Edits to a minibinder against a DUF4262 domain-containing protein

An arginine that follows a pair of histidines in a surface loop marked the binding site on the target, a DUF4262 domain-containing protein from Actinomycetes. The binder was a helical miniprotein of 93 residues. Every structure and every verdict on binding below was computed, not measured.

Target sequence: MAAEAAGAFRRTAIERSDQRVAWERTDQAFFAAGACHILAWTCRELYPERSIEVVAVRPAAELQVFHAYALWNGWAFDHSGWNPEPQLLAVNADFEGHPLERVRITVDLAQFCAEHHHRRPDQYWRDPLPRAREYVGRYHPPWTQHPTGENDLRARVLP

Starting binder sequence: MDRAFEFVFEFLGGRAAGDEEARRFIELMEELAREAGVEFTEEDRRELLAAFREAAENVARDPYPDEGTYEELLYAVRRFNRRLYDALRRRGR

This is the structural model for those sequences.
Amino acid sequence: MAAEAAGAFRRTAIERSDQRVAWERTDQAFFAAGACHILAWTCRELYPERSIEVVAVRPAAELQVFHAYALWNGWAFDHSGWNPEPQLLAVNADFEGHPLERVRITVDLAQFCAEHHHRRPDQYWRDPLPRAREYVGRYHPPWTQHPTGENDLRARVLP
Amino acid sequence: MDRAFEFVFEFLGGRAAGDEEARRFIELMEELAREAGVEFTEEDRRELLAAFREAAENVARDPYPDEGTYEELLYAVRRFNRRLYDALRRRGR
């Protein structure tokens, strides 16, 4: 389960011109290019108790982000599943041939889509949310595979 | 270098673009190349113009254009900007 660069899944000419064809790509390709933000927000929503953040990346000194992922305790989730964030950043930097900048996303999904020219969930060929939920469910979360005693201590304290 | 991306988003983010906009785009890219001391070749012109025209056609046909609708143009601009950046860096070394 290795991180793969988002740019390796760039849409072809027909996929750019026909939204049904774009929708009919494999799940990995769909969430790598065109719906990465949908997947990231869905991951956060499915695990609301985990304080998951959404992070995007862009080439250094550019304004347009080209990929977004969910982040929990140094583990990044995208079309390649859960990987250490440095690994995700390294494969994307290598593919792009340019240093990257991380952008912590603090706005809601609608504002992100407006600011970065991404589609809202109601603007896809079909509703992408069920597809994203199923895709998130294919991967075991890192907190089930990398337990720490400190997480248990924090869970014992109730407000 | 942000000027090229701003032009793309201003004219293709929900607007039809024609031959005039394509010419203005190419003129901007030529200006940026001149400022960086980079030769703007006929191959550069052909590639950037083709990418712009594809993007304009896709935007005109898509009720909800996104960055992927004109993704090939974005990559072409990004590649071009990096050539300009590299050239400026070498001279300012």
């Amino acid at each position: 389960m290795a991180a793969e660069a988002a740019g390796a899944f760039r849409r072809t000419a027909i996929e750019r011109s026909d939204q049904r064809v774009a929708w009919e790509r494999t799940d990995q390709a769909f969430f790598a290019a065109g719906a990465c933000h949908i997947l990231a927000w869905t991951c956060r929503e499915l695990y609301p108790e985990r304080s998951i953040e959404v992070v995007a990346v862009r080439p250094a000194a550019e304004l347009q982000v080209f990929h977004a992922y969910a982040l929990w305790n140094g583990w990044a989730f995208d079309h390649s599943g859960w990987n250490p964030e440095p690994q995700l950043l390294a494969v994307n930097a290598d593919f792009e041939g340019h240093p990257l900048e991380r952008v912590r996303i603090t706005v809601d999904l609608a504002q992100f889509c407006a600011e970065h020219h991404h589609r809202r969930p109601d603007q896809y060929w079909r509703d992408p949310l069920p597809r994203a939920r199923e895709y998130v469910g294919r991967y075991h979360p890192p907190w089930t595979q990398h337990p720490t005693g400190e997480n248990d201590l924090r869970a014992r304290v109730l407000p | 270098m942000d000027r090229a991306f701003e032009f793309v988003f201003e004219f293709l983010g929900g607007r039809a673009a024609g031959d005039e906009e394509a010419r203005r785009f190419i003129e901007l890219m030529e200006e940026l190349a001149r400022e960086a001391g980079v030769e703007f070749t006929e191959e550069d012109r052909r590639e950037l113009l083709a990418a712009f025209r594809e993007a304009a056609e896709n935007v005109a046909r898509d009720p909800y254009p996104d960055e992927g609708t004109y993704e090939e143009l974005l990559y072409a601009v990004r590649r071009f900007n990096r050539r300009l950046y590299d050239a400026l860096r070498r001279r300012g070394r």

That arginine, the target's Arg119, faced the binder's loop between helices 3 and 4, as did the target's His117 and His118. The target's Arg10, Arg11 and Arg16 formed a basic patch opposite binder carboxylates, while its Glu62 and Glu96 lay near helix 4. Each mutant was made from the parent, the best design up to that point, and compared with it.

(1) Mutant N58A weakened predicted binding relative to the parent. In helix 3, the binder's Asn58 had rested against the target's Ser17, whereas the shorter alanine made no lasting contact. The binder's Arg82 also lost its salt bridge to the target's Glu62, and its Glu72 left the target's Arg16, so the cost may have extended beyond the edited position. The edit was dropped.

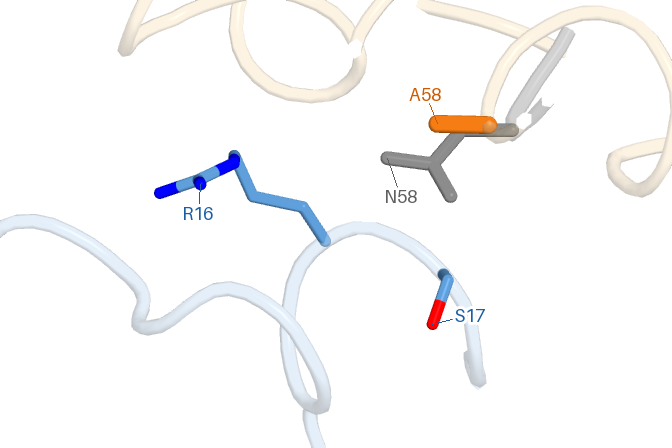
The N58A edit beside the target's Arg16 and Ser17, with the old side chain in gray, the new one in orange and target residues in blue. The close-ups each come from a single predicted structure, whose polar contacts are dashed; the discussion ignores those that don't recur across predictions.

(2) When G68D and E71D were applied, binding was predicted to go up. The binder's loop residue Gly68 had only grazed the target; Asp68 lay against the target's Arg11 and hydrogen-bonded to its Gly34 backbone. In helix 4, Asp71 formed a salt bridge with the target's Arg10 in place of Glu71's bridge to Arg11. An added carboxylate plausibly suited this basic patch, although neither edit was tested alone. This mutant became the parent.

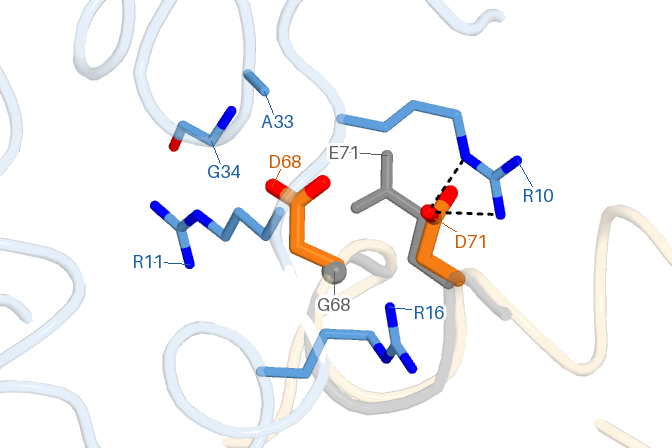
The G68D and E71D edits with the target's Arg10, Arg11, Arg16, Ala33 and Gly34.

(3) Against the parent, N58D with R82A was predicted to make a far poorer binder. Asp58 gained a salt bridge to the target's Arg16. However, Arg82 in helix 4 had hydrogen-bonded to the target's Glu96 backbone and leaned on its His98, and alanine reached neither. Losing that long side chain may have outweighed the new charge pair, but the effects were not separated. Both edits were discarded.

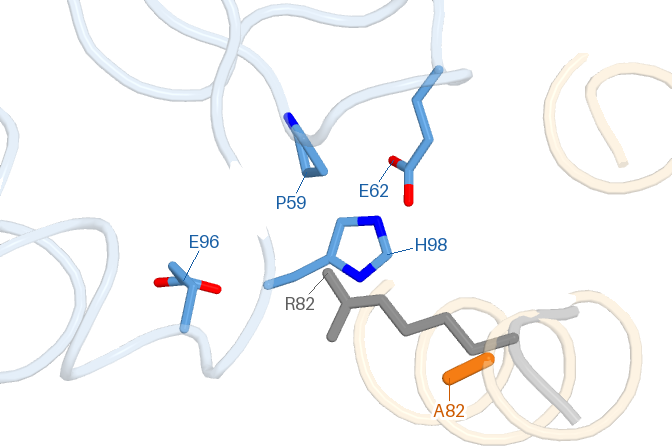
The R82A edit with the target's Pro59, Glu62, Glu96 and His98.

(4) For Y64D with E72Q, predicted binding deteriorated sharply. The binder's loop residue Tyr64 had made a backbone hydrogen bond to the target's Arg119 and lain against its Gln123. Asp64 moved that bond to Gln123 and paired with the target's Arg120. In helix 4, neutral Gln72 offered the target's Arg10 a hydrogen bond where Glu72 had made a salt bridge. The altered loop contacts, the lost charge or both could have been responsible. The parent was retained.

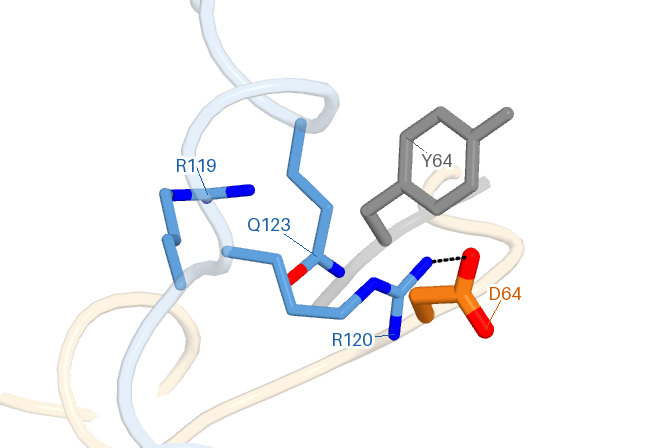
The Y64D edit with the target's Arg119, Arg120 and Gln123.

(5) With F5Y applied, binding was expected to go down. In helix 1, Tyr5 kept the phenylalanine's contact with the target's Glu62, added a hydrogen bond to it and reached the target's Gln64. Meanwhile, the binder's Arg78 switched its salt bridge from the target's Glu62 to Glu96, and the binder's Tyr75 lost its hydrogen bond to Glu96. In this parent, the local gain may have been offset by those rearrangements. The edit was not kept.

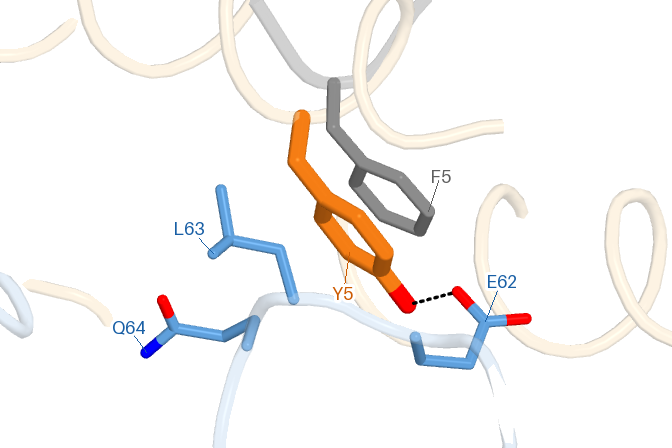
The F5Y edit with the target's Glu62, Leu63 and Gln64.

(6) Compared with the parent, G37D left predicted binding about the same. Neither glycine nor aspartate at this binder loop position held a contact with the target, so the added charge apparently had no partner there. The parent stood.

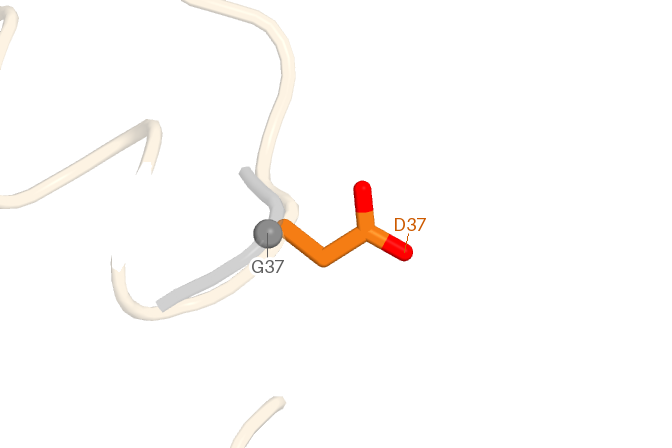
The G37D edit, with no target residue near enough to be drawn.

(7) Mutant M1Y lowered predicted binding. Neither the methionine nor the tyrosine at the binder's amino terminus touched the target consistently, and the contacts did not explain the decline. Met1 was retained.

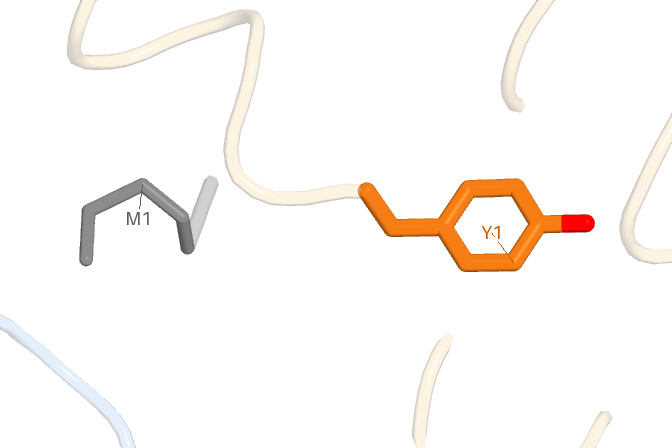
The M1Y edit, with the old binder laid onto the new pose and no target residue near enough to be drawn.

(8) When D62E and Y64I were introduced, binding was predicted to fall steeply. The binder's Asp62 had hydrogen-bonded to the target's Gln19 and formed a salt bridge with its Arg119; glutamate, equally charged but one methylene longer, kept neither. Ile64 lost the backbone bond to Arg119 and only brushed the target's Gln123. The loop thus seemed to depend on fit as well as charge, though the loss could not be assigned to one edit. Neither was carried forward.

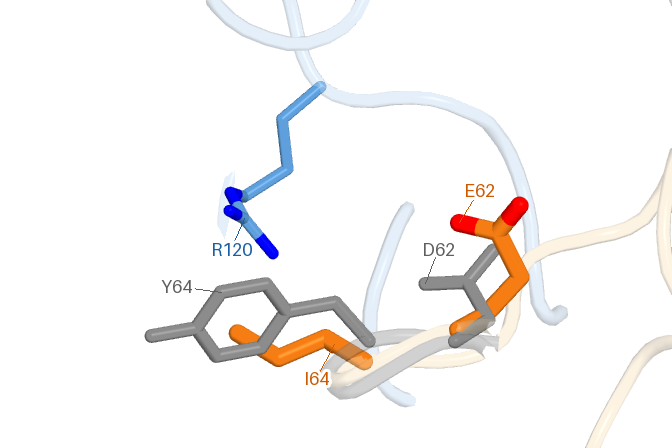
The D62E and Y64I edits near the target's Arg120, with the old binder laid onto the new pose.

(9) Against the parent, D66T was predicted to give a better binder. Thr66 stayed against the target's His118 and Arg119 while giving up the aspartate's salt bridge to Arg119. Nearby, the binder's Glu67 settled against the target's His117, and its Asp68 gained a salt bridge to the target's Arg11 and a hydrogen bond to Gln19, although some other hydrogen bonds were lost. A neutral residue may have eased repulsion within this very acidic loop. This mutant became the parent.

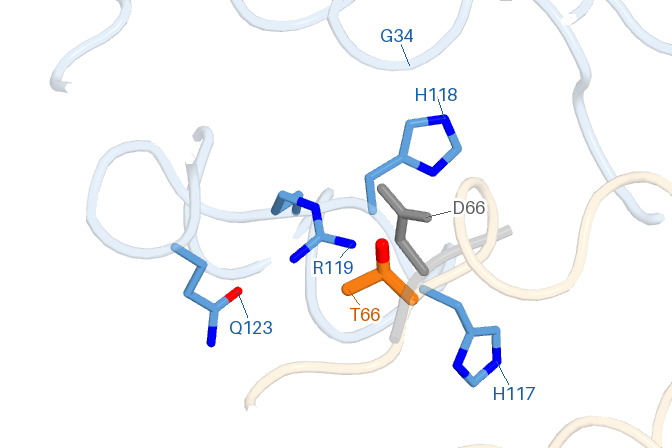
The D66T edit with the target's Gly34, His117, His118, Arg119 and Gln123.

(10) For F5Y, A16Q and N58A together, predicted binding improved. Where Phe5 had only skimmed the target's Glu62, Tyr5 hydrogen-bonded to it and also lay against the target's Gln64. Ala58 fitted against the target's Arg16 as well as Ser17, and the binder's Asp71 gained contacts with the target's Arg16 and Arg11 backbone. The binder's loop position 16 had no steady contact before or after. F5Y and N58A had each lowered predicted binding alone in earlier parents, so their effects apparently depended on the surrounding sequence. All three edits were carried forward.

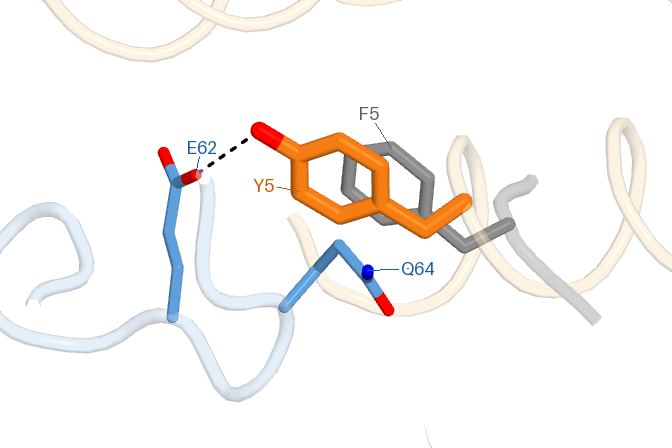
The F5Y edit with the target's Glu62 and Gln64.

(11) With M1Q, Y75M and R82A applied, binding was expected to go down. In helix 4, Tyr75 had spanned the target's Arg10 and Phe95, but methionine kept only Arg10. Ala82 lost the arginine's hydrogen bond to the target's Gly97 backbone and its packing against Gly97 and His98. Gln1 gave up a marginal contact. Reduced coverage by helix 4 was a plausible cause, though no edit was isolated. The parent was retained.

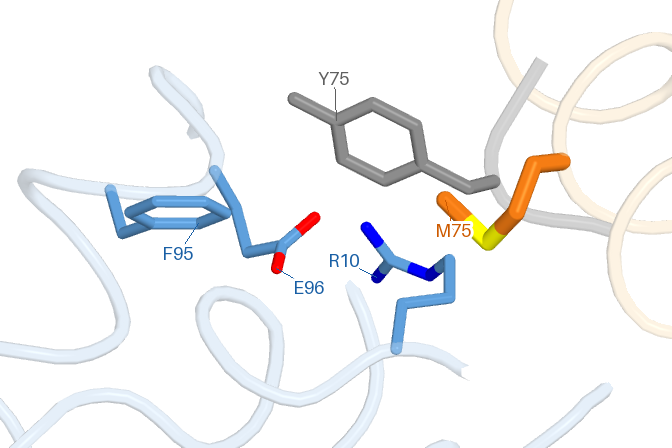
The Y75M edit with the target's Arg10, Phe95 and Glu96.

(12) Against the parent, F9A, E54Y and Y64N were predicted to leave a far poorer binder. No reliable binding arrangement emerged, so new contacts could not be read. In the parent, Phe9 of helix 1 lay against the target's Gln64 and His117, Glu54 of helix 3 paired with the target's Arg16, and Tyr64 met its Arg119 and Gln123. Disturbing these separate regions at once may have been too much. The edits were discarded.

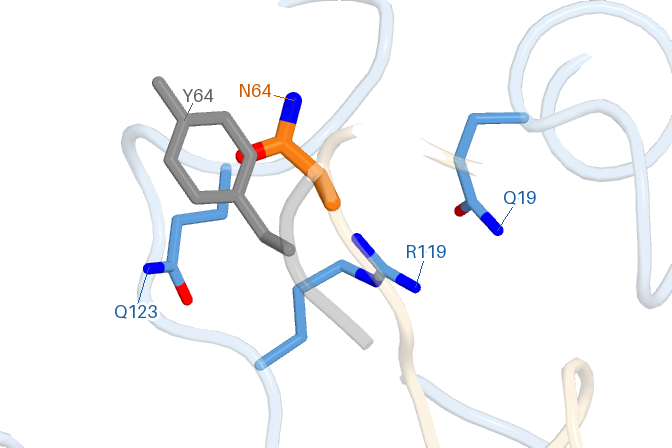
The Y64N edit with the target's Gln19, Arg119 and Gln123, the mutant laid onto the parent's pose.

(13) Mutant M1V reduced predicted binding. Valine, like methionine, only grazed the target's Ala61 and Glu62. Elsewhere, the binder's Tyr85 came away from the target's Ala60 and Pro99, and its Asp71 lost the hydrogen bond to the target's Arg11 backbone. The local contacts did not account for these shifts. Met1 was again kept.

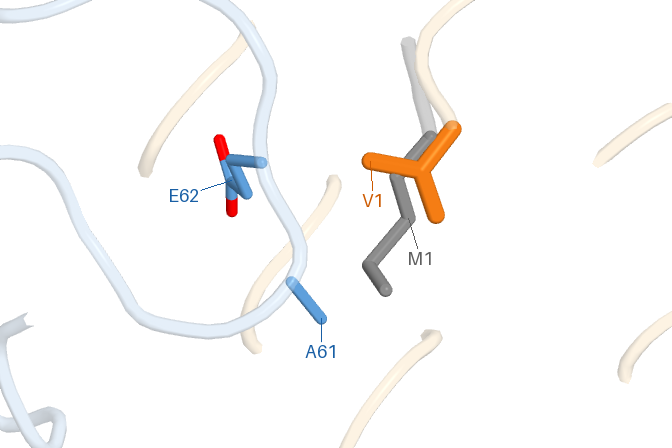
The M1V edit with the target's Ala61 and Glu62.

(14) When Y5W, D62T and D71Q were applied, binding was predicted to drop sharply. The complex could not be modelled with confidence. The edits removed the tyrosine hydroxyl beside the target's Glu62, the carboxylate paired with its Arg119 and the carboxylate then paired with its Arg16. Lost charge complementarity was a reasonable explanation, but the bulkier tryptophan could also have contributed. The parent stood.

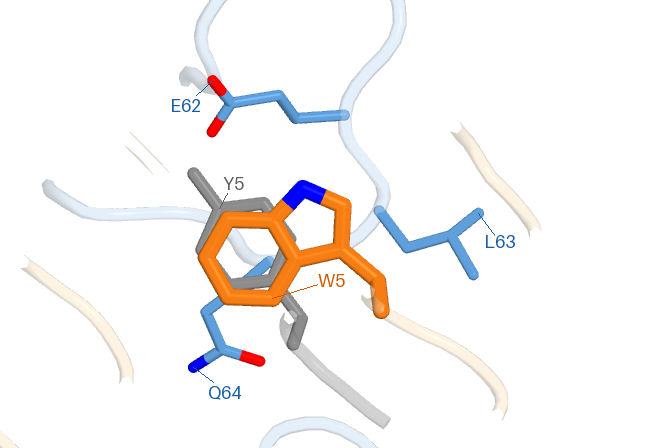
The Y5W edit with the target's Glu62, Leu63 and Gln64.

(15) Compared with the parent, F9M, R61E and E67D gave a much poorer predicted binder. Met9 kept the target's His117 but lost its Gln64, and Glu61 in helix 3 hardly reached the target's Ser17, against which Arg61 had rested. Asp67 preserved the backbone pairing with His117 and added a hydrogen bond to the target's His118. The lost packing, or another negative charge beside the acidic loop, seemed the likelier cause, though this was not tested. None of the edits was kept.

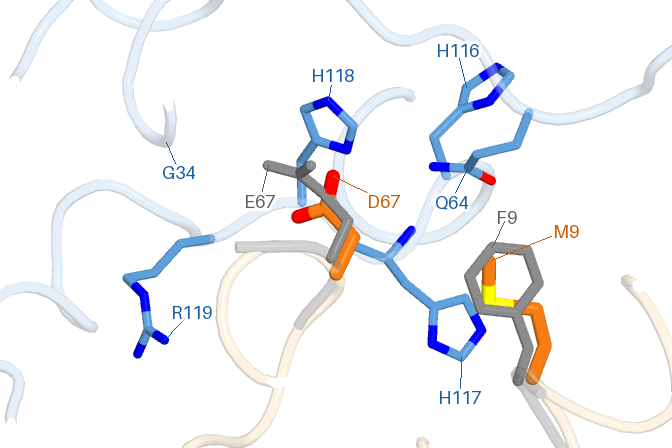
The F9M and E67D edits with the target's Gly34, Gln64, His116, His117, His118 and Arg119.

(16) For F9V, Y64I and R78M, predicted binding deteriorated severely. Val9 touched the target's His117 but not its Gln64, and Ile64 kept the target's Gln123 without the backbone bond to Arg119. In helix 4, Met78 preserved the arginine's packing against the target's Pro59 and Phe66 but could not form its salt bridge with Glu96. Each replacement did only part of the original residue's work, and the losses may have added up. The parent was retained.

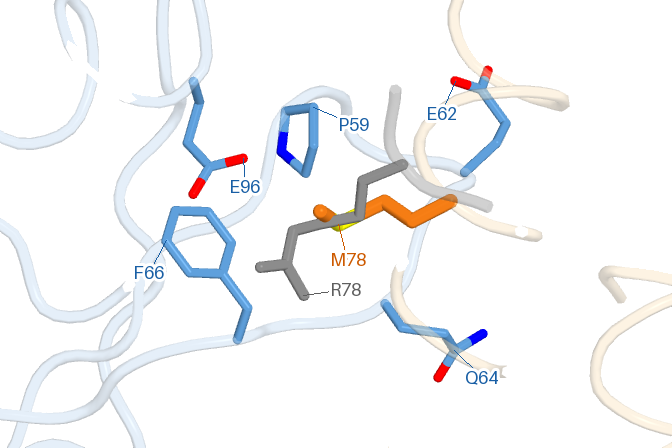
The R78M edit with the target's Pro59, Glu62, Gln64, Phe66 and Glu96.

(17) With Y75T applied, binding was expected to go down. Threonine still touched the target's Arg10 but fell short of its Phe95, as methionine had, and the binder's Ala58 and Asp71 lost packing against the target's Arg16. This single edit suggested that an aromatic ring was useful for spanning Arg10 and Phe95. Tyr75 was kept.

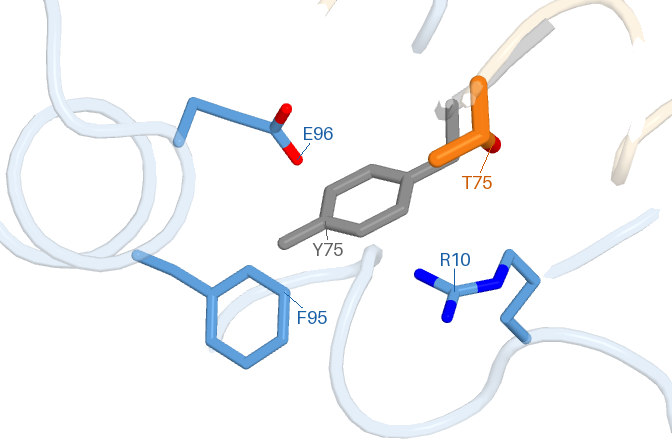
The Y75T edit with the target's Arg10, Phe95 and Glu96.

(18) Against the parent, R61Q with E72K was predicted to make a far poorer binder. No dependable complex was obtained. Glu72 had formed a salt bridge with the target's Arg10 and lain against its Arg16, so lysine would have put a positive charge beside both arginines. Repulsion was a likely cause, although replacing Arg61, which had touched the target's Ser17, may also have mattered. Both edits were dropped.

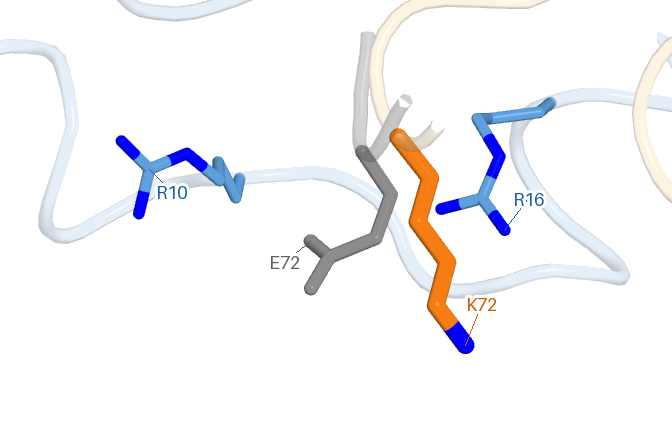
The E72K edit with the target's Arg10 and Arg16.

The best design overall was mutant 10, which carried F5Y, A16Q, N58A, D66T, G68D and E71D and was predicted to bind far better than the starting binder, with a confidently modelled interface.

Final binder sequence: MDRAYEFVFEFLGGRQAGDEEARRFIELMEELAREAGVEFTEEDRRELLAAFREAAEAVARDPYPTEDTYDELLYAVRRFNRRLYDALRRRGR

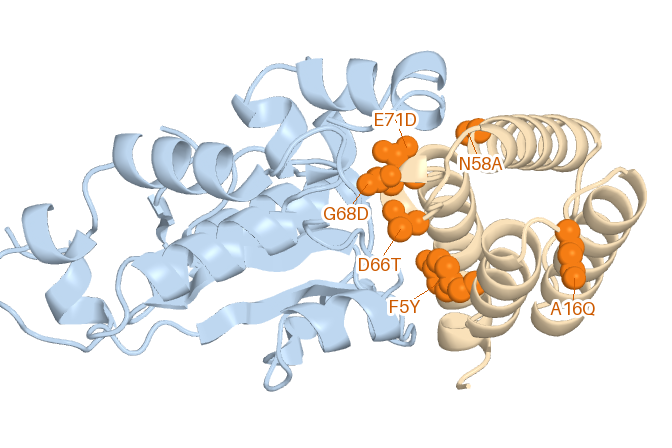
The whole final complex, with the target in pale blue, the binder in pale orange and side chains that differ from the start as orange spheres.

The predictions favored well-placed carboxylates at binder positions 54, 62, 68, 71 and 72, facing the target's Arg10, Arg11, Arg16 and Arg119. More negative charge was not always better: at position 66, neutral threonine was preferred to aspartate, next to the backbone pairing between the binder's Glu67 and the target's His117.

They also favored aromatic rings at binder Phe9, against the target's Gln64 and His117; at Tyr64, beside its Arg119 and Gln123; and at Tyr75, across its Arg10 and Phe95. The binder's Arg78 and Arg82 supplied long, basic side chains for the target's surface from Glu96 to His98. Of these five positions, only Tyr75 was tested alone. Tyr5 and Ala58 were favored only in combination with other edits.

The changes to avoid, according to the predictions, were shrinking those aromatic residues or arginines, altering Asp62, and neutralizing or reversing the charge at position 72, though most of this evidence came from combined edits. Replacing Met1 was also disfavored, for reasons the contacts did not reveal.